Student: The target is a PadR family transcriptional regulator from Gemmatimonadales: MPRASRPKSELLKGTLDMLILRSLTVQPMHGYAVATHIERLSAEVLTVEQGSLYPALERLLKRGLVTSRWRETPTGRRARYYTVTAAGRRHLGQEISSFDRVLMAIKAVMRQA

The starting nanobody, numbered sequentially, is: QVQLAETGGGLVQPGGARTLSCAASESISKFAQMGWYRQAPGKPRELVAEIDFASSTDYGDSLKGRFTISRDNAANTVNLQMNNLAPEDTALYYCNAQRWSRGREYDYWGQGTQVTVSS

This is the structural model for those sequences.
Amino acid sequence: MPRASRPKSELLKGTLDMLILRSLTVQPMHGYAVATHIERLSAEVLTVEQGSLYPALERLLKRGLVTSRWRETPTGRRARYYTVTAAGRRHLGQEISSFDRVLMAIKAVMRQA
Amino acid sequence: QVQLAETGGGLVQPGGARTLSCAASESISKFAQMGWYRQAPGKPRELVAEIDFASSTDYGDSLKGRFTISRDNAANTVNLQMNNLAPEDTALYYCNAQRWSRGREYDYWGQGTQVTVSS
């Protein structure tokens, strides 16, 4: 079976991680706050579900790109807050550059006609 | 709409142990976190333990070590093991579950199960 180029789904996985890291550079946030932040800033074009968000946060934790601790929310409930690390900030810079390059490549392909 | 059912309450002698269980009418994998809270008469409801989607845990002050929260996905329950119980642990124990979607938080509570530590 000939090897095909990777589908766009690989880009979408890395996009969520990048958006999470970018959101956390503003301040520490719990999962619902991160999702709301992304959705609001994207004018609701992007939606973030629990089922995709929490596995992404765990990947970032395992890689040392974020840390977490339990804190009280403004409403008095306990939630796990995430904080971007120095490694996370460096990784975000690399991911932004890589994303821009891939986006330009995709646009070039899509302009063929 | 989500139903949470606590079991395992009752009378316990000081120093005793007890396991509370919370069964949910939906898969517990759908919740961002689940937890146990308690309320003694005349006191505010207080955190006992929380467990999130990734099995990270948090405990109320001075309860870690005596109390252990765990998730059982196969049984679809969240359990609270309580050891070395004392009269100050007497309370109504509530199961809680939280989830969110599209700018809304959903917060579900059980009816509670009484734990009474008697002399």

Tutor: Every structure and effect on binding here is computed rather than measured.

Student: What is your verdict on E50M/S101R/G103I: a help, a hindrance, or neither?

Tutor: A predicted help, making this the running best. Binder Ile103, in CDR3, keeps glycine's backbone hydrogen bond to target Tyr32 and adds packing against Glu39. Met50 rests on target Trp70 as glutamate did, Arg101 only grazes target Glu49 as serine did, and binder Phe53 gains contact with target Glu58. No single edit can take the credit.

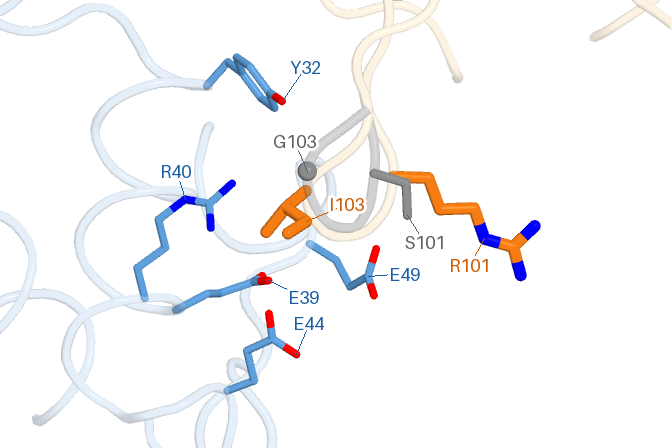
G103I/S101R near target Tyr32, Glu39 and Glu49, with old side chains gray, new ones orange and target residues blue. Dashes in these pictures mark polar contacts in a single prediction; the text counts only contacts that most of the models share.

Student: Would M50E/W100G/R102L compromise the binder's hold?

Tutor: Yes, likely severely, and no reliable pose emerges. Binder Trp100 nestles among target Tyr32, Ala35, Leu53 and Tyr54, hydrogen bonding to Tyr54 and, through backbone, Gln50. Glycine cannot fill that space, which probably explains much of the loss.

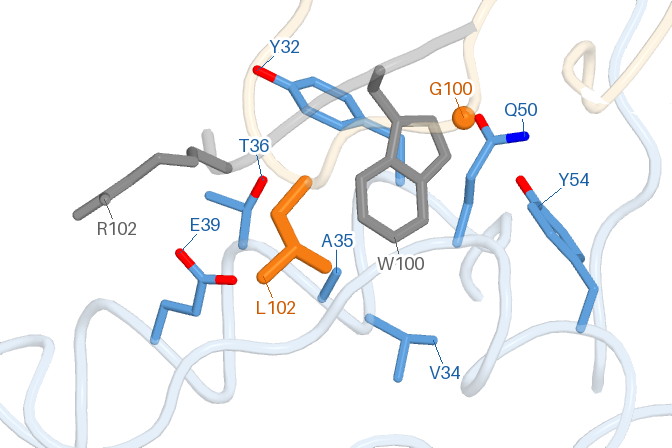
W100G/R102L laid onto the earlier pose, near target Tyr32, Glu39 and Tyr54.

Student: How does D58A/R102W/I103E alter recognition?

Tutor: Predicted recognition worsens. Ala58 loses aspartate's salt bridge to target Arg78, and binder Trp100 loses its backbone bond. Trp102 now lies against target Glu39 and Glu103 pairs with target Arg40, but these apparently do not compensate.

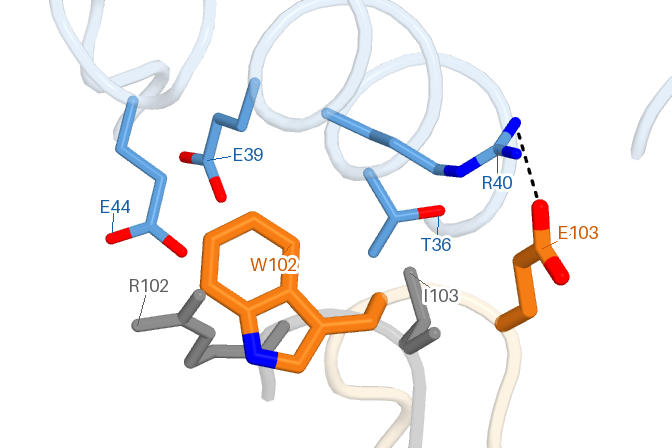
I103E/R102W near target Glu39 and Arg40, with the old binder laid onto the new pose.

Student: Does F53N make a better or a worse binder?

Tutor: A worse one, as modelled. In CDR2, Phe53 lies against target Tyr54 and Glu58, whereas the smaller asparagine only brushes target Gln50 and Tyr54. The ring's broad surface seems to matter.

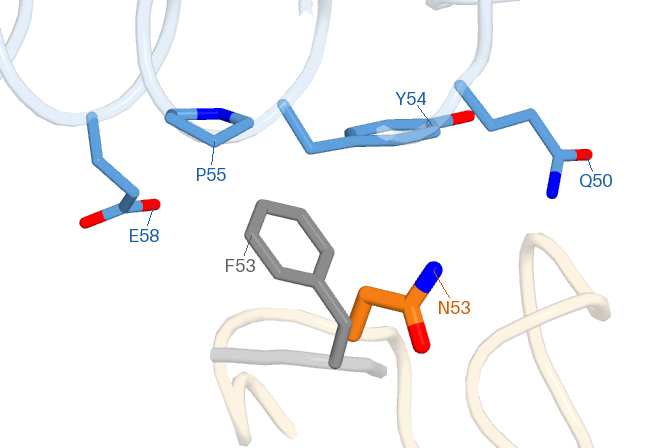
F53N near target Gln50, Tyr54 and Glu58.

Student: Assume Q33F/D58N/E105Q is introduced. Is binding predicted to drop?

Tutor: Yes, it is. Phe33 cannot make glutamine's hydrogen bond to the backbone of target Arg78, and Asn58 trades a salt bridge to that arginine for a hydrogen bond. Either could hurt, even though binder Asp61 picks up the bridge. Gln105 stays against target Tyr32.

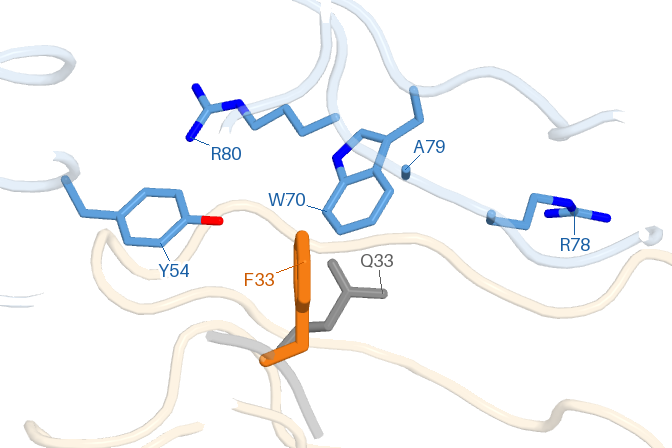
Q33F near target Trp70 and Arg78.

Student: Does D52N/R99H/W100Y tend to improve or spoil binding?

Tutor: It is predicted to spoil it badly, and the pose changes. Asn52 loses aspartate's salt bridge to target Arg80, Tyr100 sits against target Tyr54, Leu57 and Glu58, and His99 finds no lasting partner. Two anchors may have gone at once.

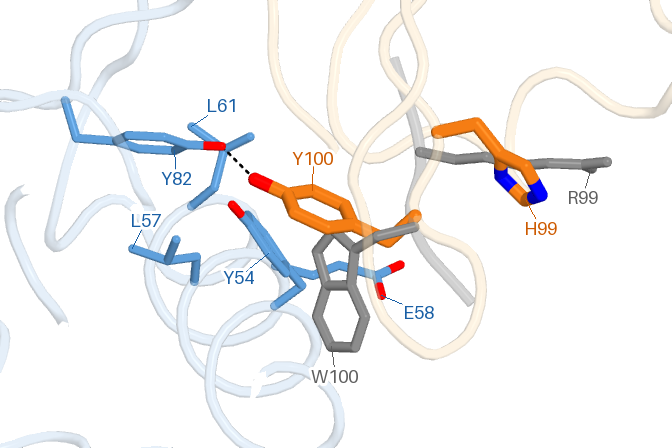
W100Y/R99H near target Tyr54, Leu57 and Tyr82, with the old binder laid onto the new pose.

Student: Is R102S a help, a hindrance, or neither?

Tutor: Neither, really, in the prediction. Binder Arg102 only skims target Tyr32, Glu39 and Glu49, and serine still skims Tyr32, so there seems little to lose. Some contacts shuffle elsewhere, and the edit is not kept.

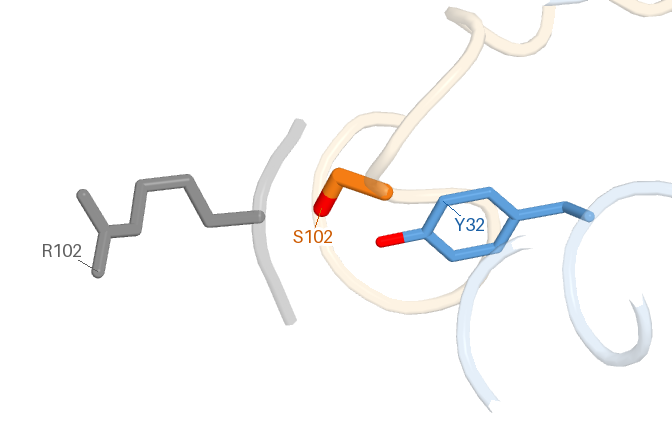
R102S near target Tyr32, with the old binder laid onto the new pose.

Student: Would A54Y/D58A/Q98G loosen the hold?

Tutor: Yes, a large loss is expected. The binder's new tyrosine touches more of the target than alanine did, including Pro55. However, Ala58 forfeits the bridge to target Arg78, and binder Trp100 loses its hydrogen bond to target Tyr54. Gly98 gives up a faint contact with target Arg77 and may make CDR3 floppier.

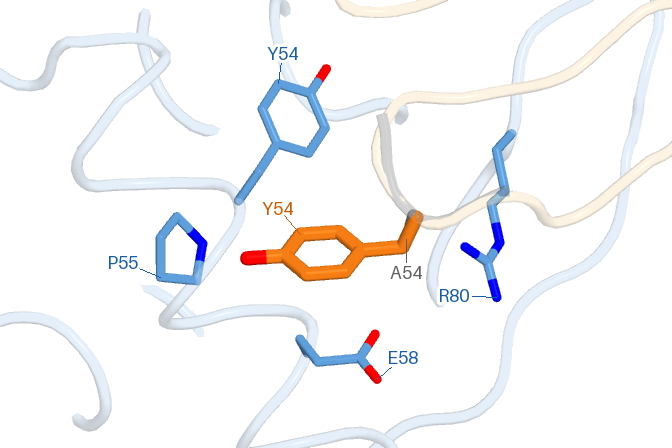
A54Y near target Tyr54, Pro55 and Glu58.

Student: What does R101K do to recognition?

Tutor: Predicted recognition is essentially unchanged, so the running best stands. Arginine hardly reaches target Glu49 and lysine makes no stable contact, suggesting that neither charge is put to use.

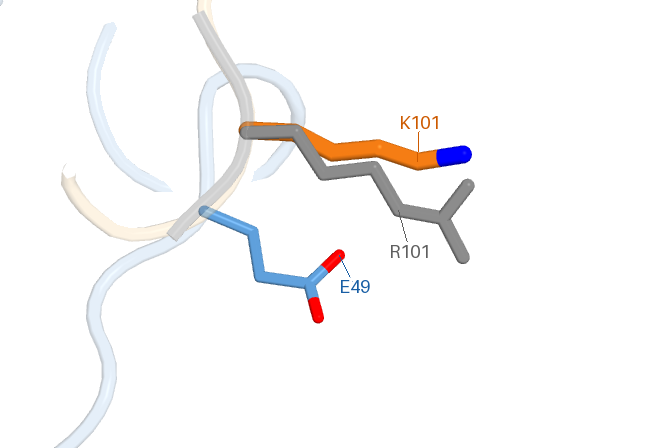
R101K near target Glu49.

Student: Could you assess whether D58L/W100Q/R102P gives a better or a worse binder?

Tutor: A far worse one, by prediction. Of tryptophan's many partners, Gln100 retains only target Tyr32, and Leu58 touches target Arg78 without pairing with its charge. Pro102 gains a backbone bond to target Tyr32, apparently too little to offset this.

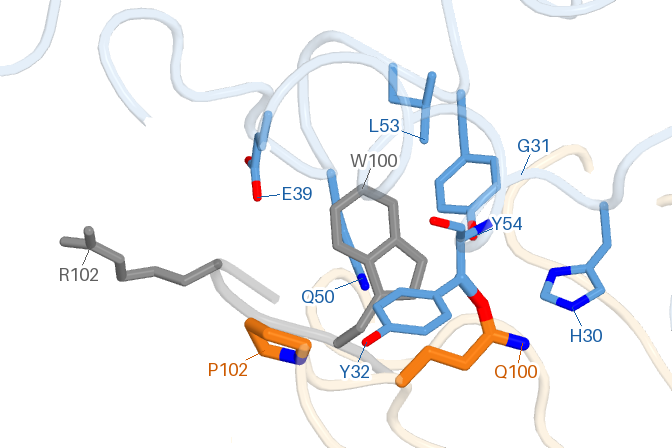
W100Q/R102P near target Tyr32, Gln50 and Tyr54.

Student: With D52M/A54K/I103F, is binding predicted to drop?

Tutor: Yes, it is predicted to drop. Met52 touches target Arg80 but cannot form the salt bridge, and Lys54 loses alanine's contact with target Glu58 despite its complementary charge. Phe103 spreads over target Thr36, Arg40 and Glu44 without rescuing the step.

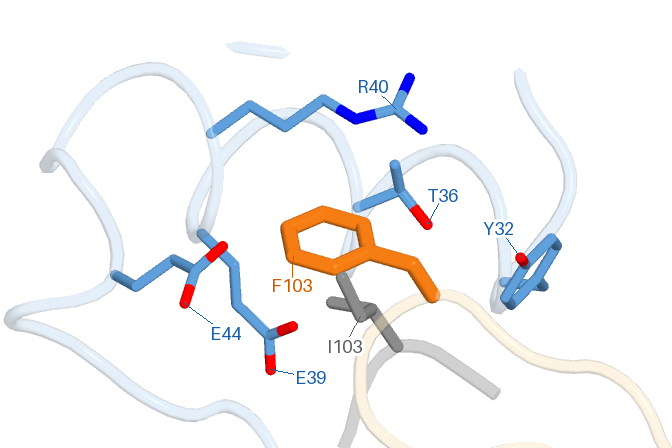
I103F near target Thr36, Arg40 and Glu44.

Student: Would D52H/W100Y/R102T improve or spoil binding?

Tutor: It is expected to spoil it greatly. With no dependable pose, new contacts cannot explain why, but binder Asp52's charge and Trp100's double ring are again removed together.

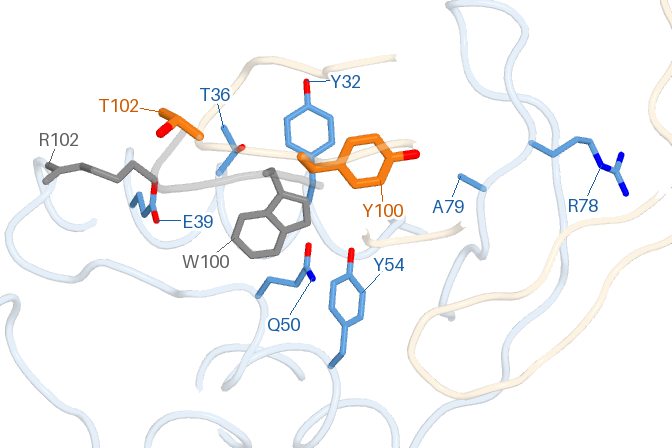
W100Y/R102T with target Tyr32, Gln50 and Tyr54.

Student: And your verdict on W100Y/R102K/E105K?

Tutor: A major predicted hindrance, again without a settled pose. Tyrosine may be too small to replace binder Trp100, though Lys105 also reverses a charge beside target Tyr32.

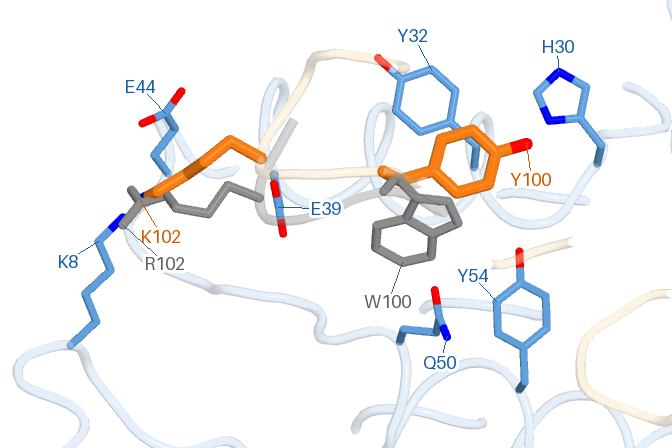
W100Y/R102K with target Tyr32, Glu39 and Tyr54.

Student: Is D52F/W100F/I103V likely to compromise the hold?

Tutor: Yes, the computed hold is far weaker, and the binder's placement is uncertain. Phe100 lacks tryptophan's size and hydrogen bond donor, while Phe52 cannot pair with target Arg80. Both are plausible causes.

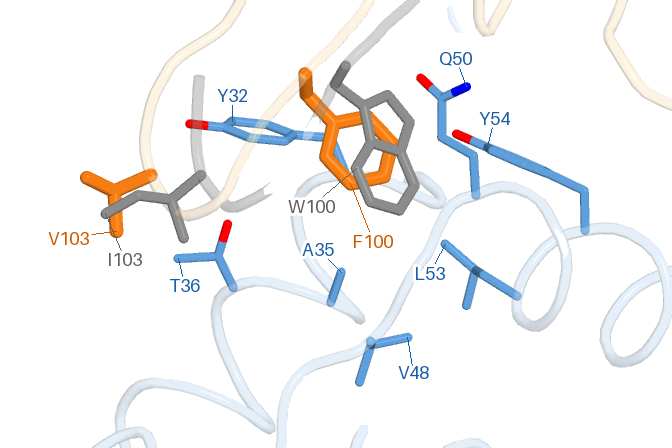
W100F/I103V with target Tyr32, Leu53 and Tyr54.

Student: How does D58Y/W100Y/E105V affect recognition?

Tutor: Modelled recognition worsens. Tyr100 keeps only target Tyr32, which Val105 no longer reaches. Tyr58 replaces the salt bridge to target Arg78 with packing and a hydrogen bond. The loss is milder than in the other W100Y steps, for reasons the contacts leave open.

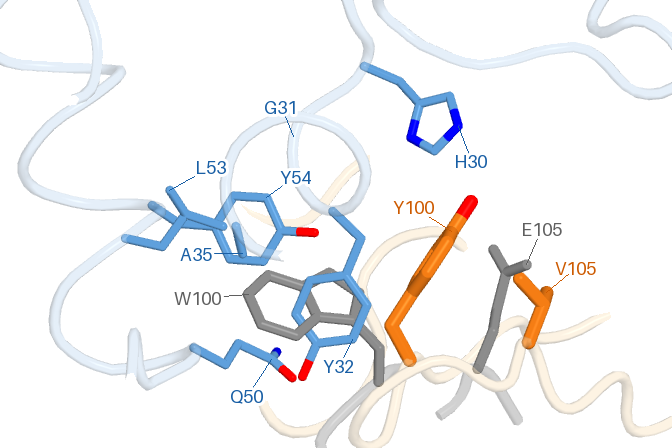
W100Y/E105V near target Tyr32, Ala35 and Tyr54.

Student: Is the binder better or worse with N96E?

Tutor: Neither; it is predicted to stay comparable, and the edit is not kept. Glu96 forms a salt bridge with target Arg77 where asparagine had no regular partner. The cost of stripping water from the charges may cancel the gain.

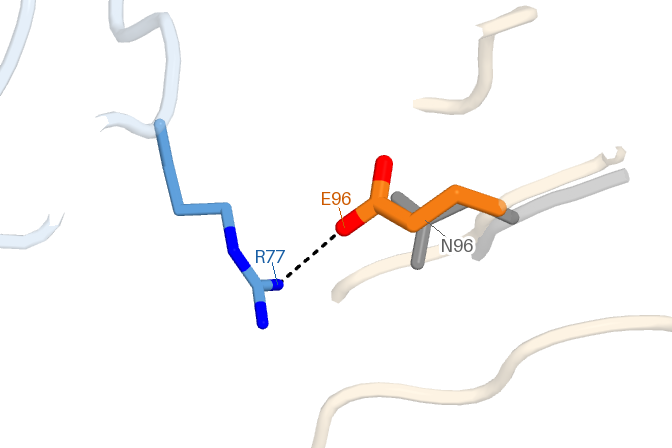
N96E near target Arg77.

Student: Assume Q98W is introduced. Is binding predicted to drop?

Tutor: No, it is predicted to rise, giving a new running best. Binder Gln98 scarcely meets target Arg77, whereas tryptophan lies against both Arg77 and Tyr32. A broad aromatic face suits arginine and tyrosine alike, which probably explains the gain. Binder Arg102 also forms a salt bridge with target Glu39.

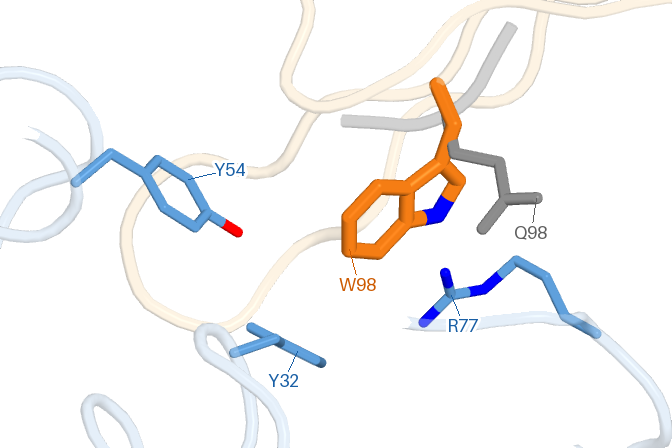
Q98W near target Tyr32 and Arg77.

Student: Does F53H/R101S/I103G tend to improve or spoil binding?

Tutor: It is predicted to improve it, and the edits are kept. His53 preserves the ring packing on target Tyr54 and Glu58 and adds a hydrogen bond to Glu58. Ser101 bonds to target Glu49, where arginine was by now idle, and Gly103 retains the backbone bond to target Tyr32. The new bonds may outweigh the loss of binder Arg102's bridge, though no edit is isolated.

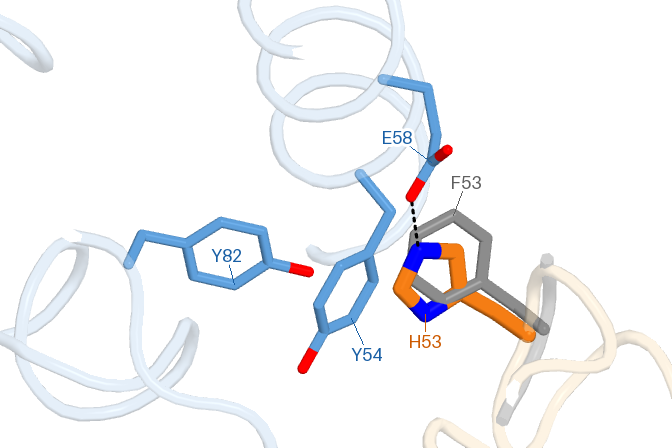
F53H near target Tyr54 and Glu58.

Student: Which design is best overall?

Tutor: This last one, predicted to bind far better than the start. Positions 101 and 103 have reverted, leaving E50M/F53H/Q98W: QVQLAETGGGLVQPGGARTLSCAASESISKFAQMGWYRQAPGKPRELVAMIDHASSTDYGDSLKGRFTISRDNAANTVNLQMNNLAPEDTALYYCNAWRWSRGREYDYWGQGTQVTVSS

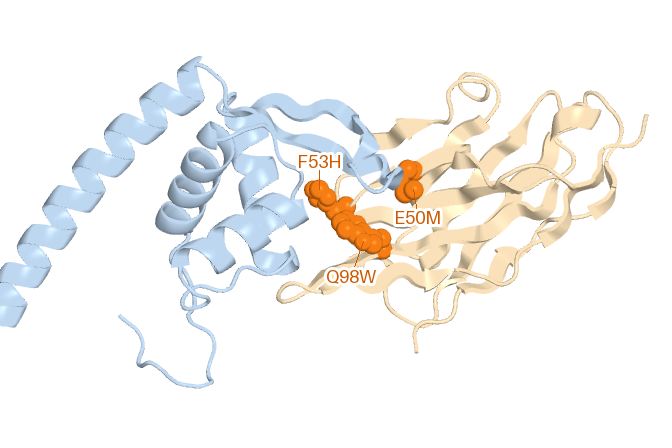
The final complex, with the target pale blue, the binder pale orange and the E50M/F53H/Q98W side chains as orange spheres.

Student: What does this target want from a binder?

Tutor: The predictions favor two tryptophans in CDR3: Trp100 among target Tyr32, Leu53 and Tyr54, and Trp98 against target Tyr32 and Arg77. In CDR2, they favor a ring at 53, with histidine able to bond to target Glu58, and aspartates at 52 and 58, which rest on target Trp70 and pair with Arg80 and Arg78. Binder Met50 also meets that tryptophan, though its own contribution is untested. Small residues suffice at binder positions 101 to 103.

They argue against shrinking binder residue 53 to asparagine and against replacing Trp100, even with another aromatic, or Asp52 or Asp58. Every step replacing one of those three fares worse, although always alongside other edits. An extra contact or salt bridge does not by itself ensure stronger predicted binding.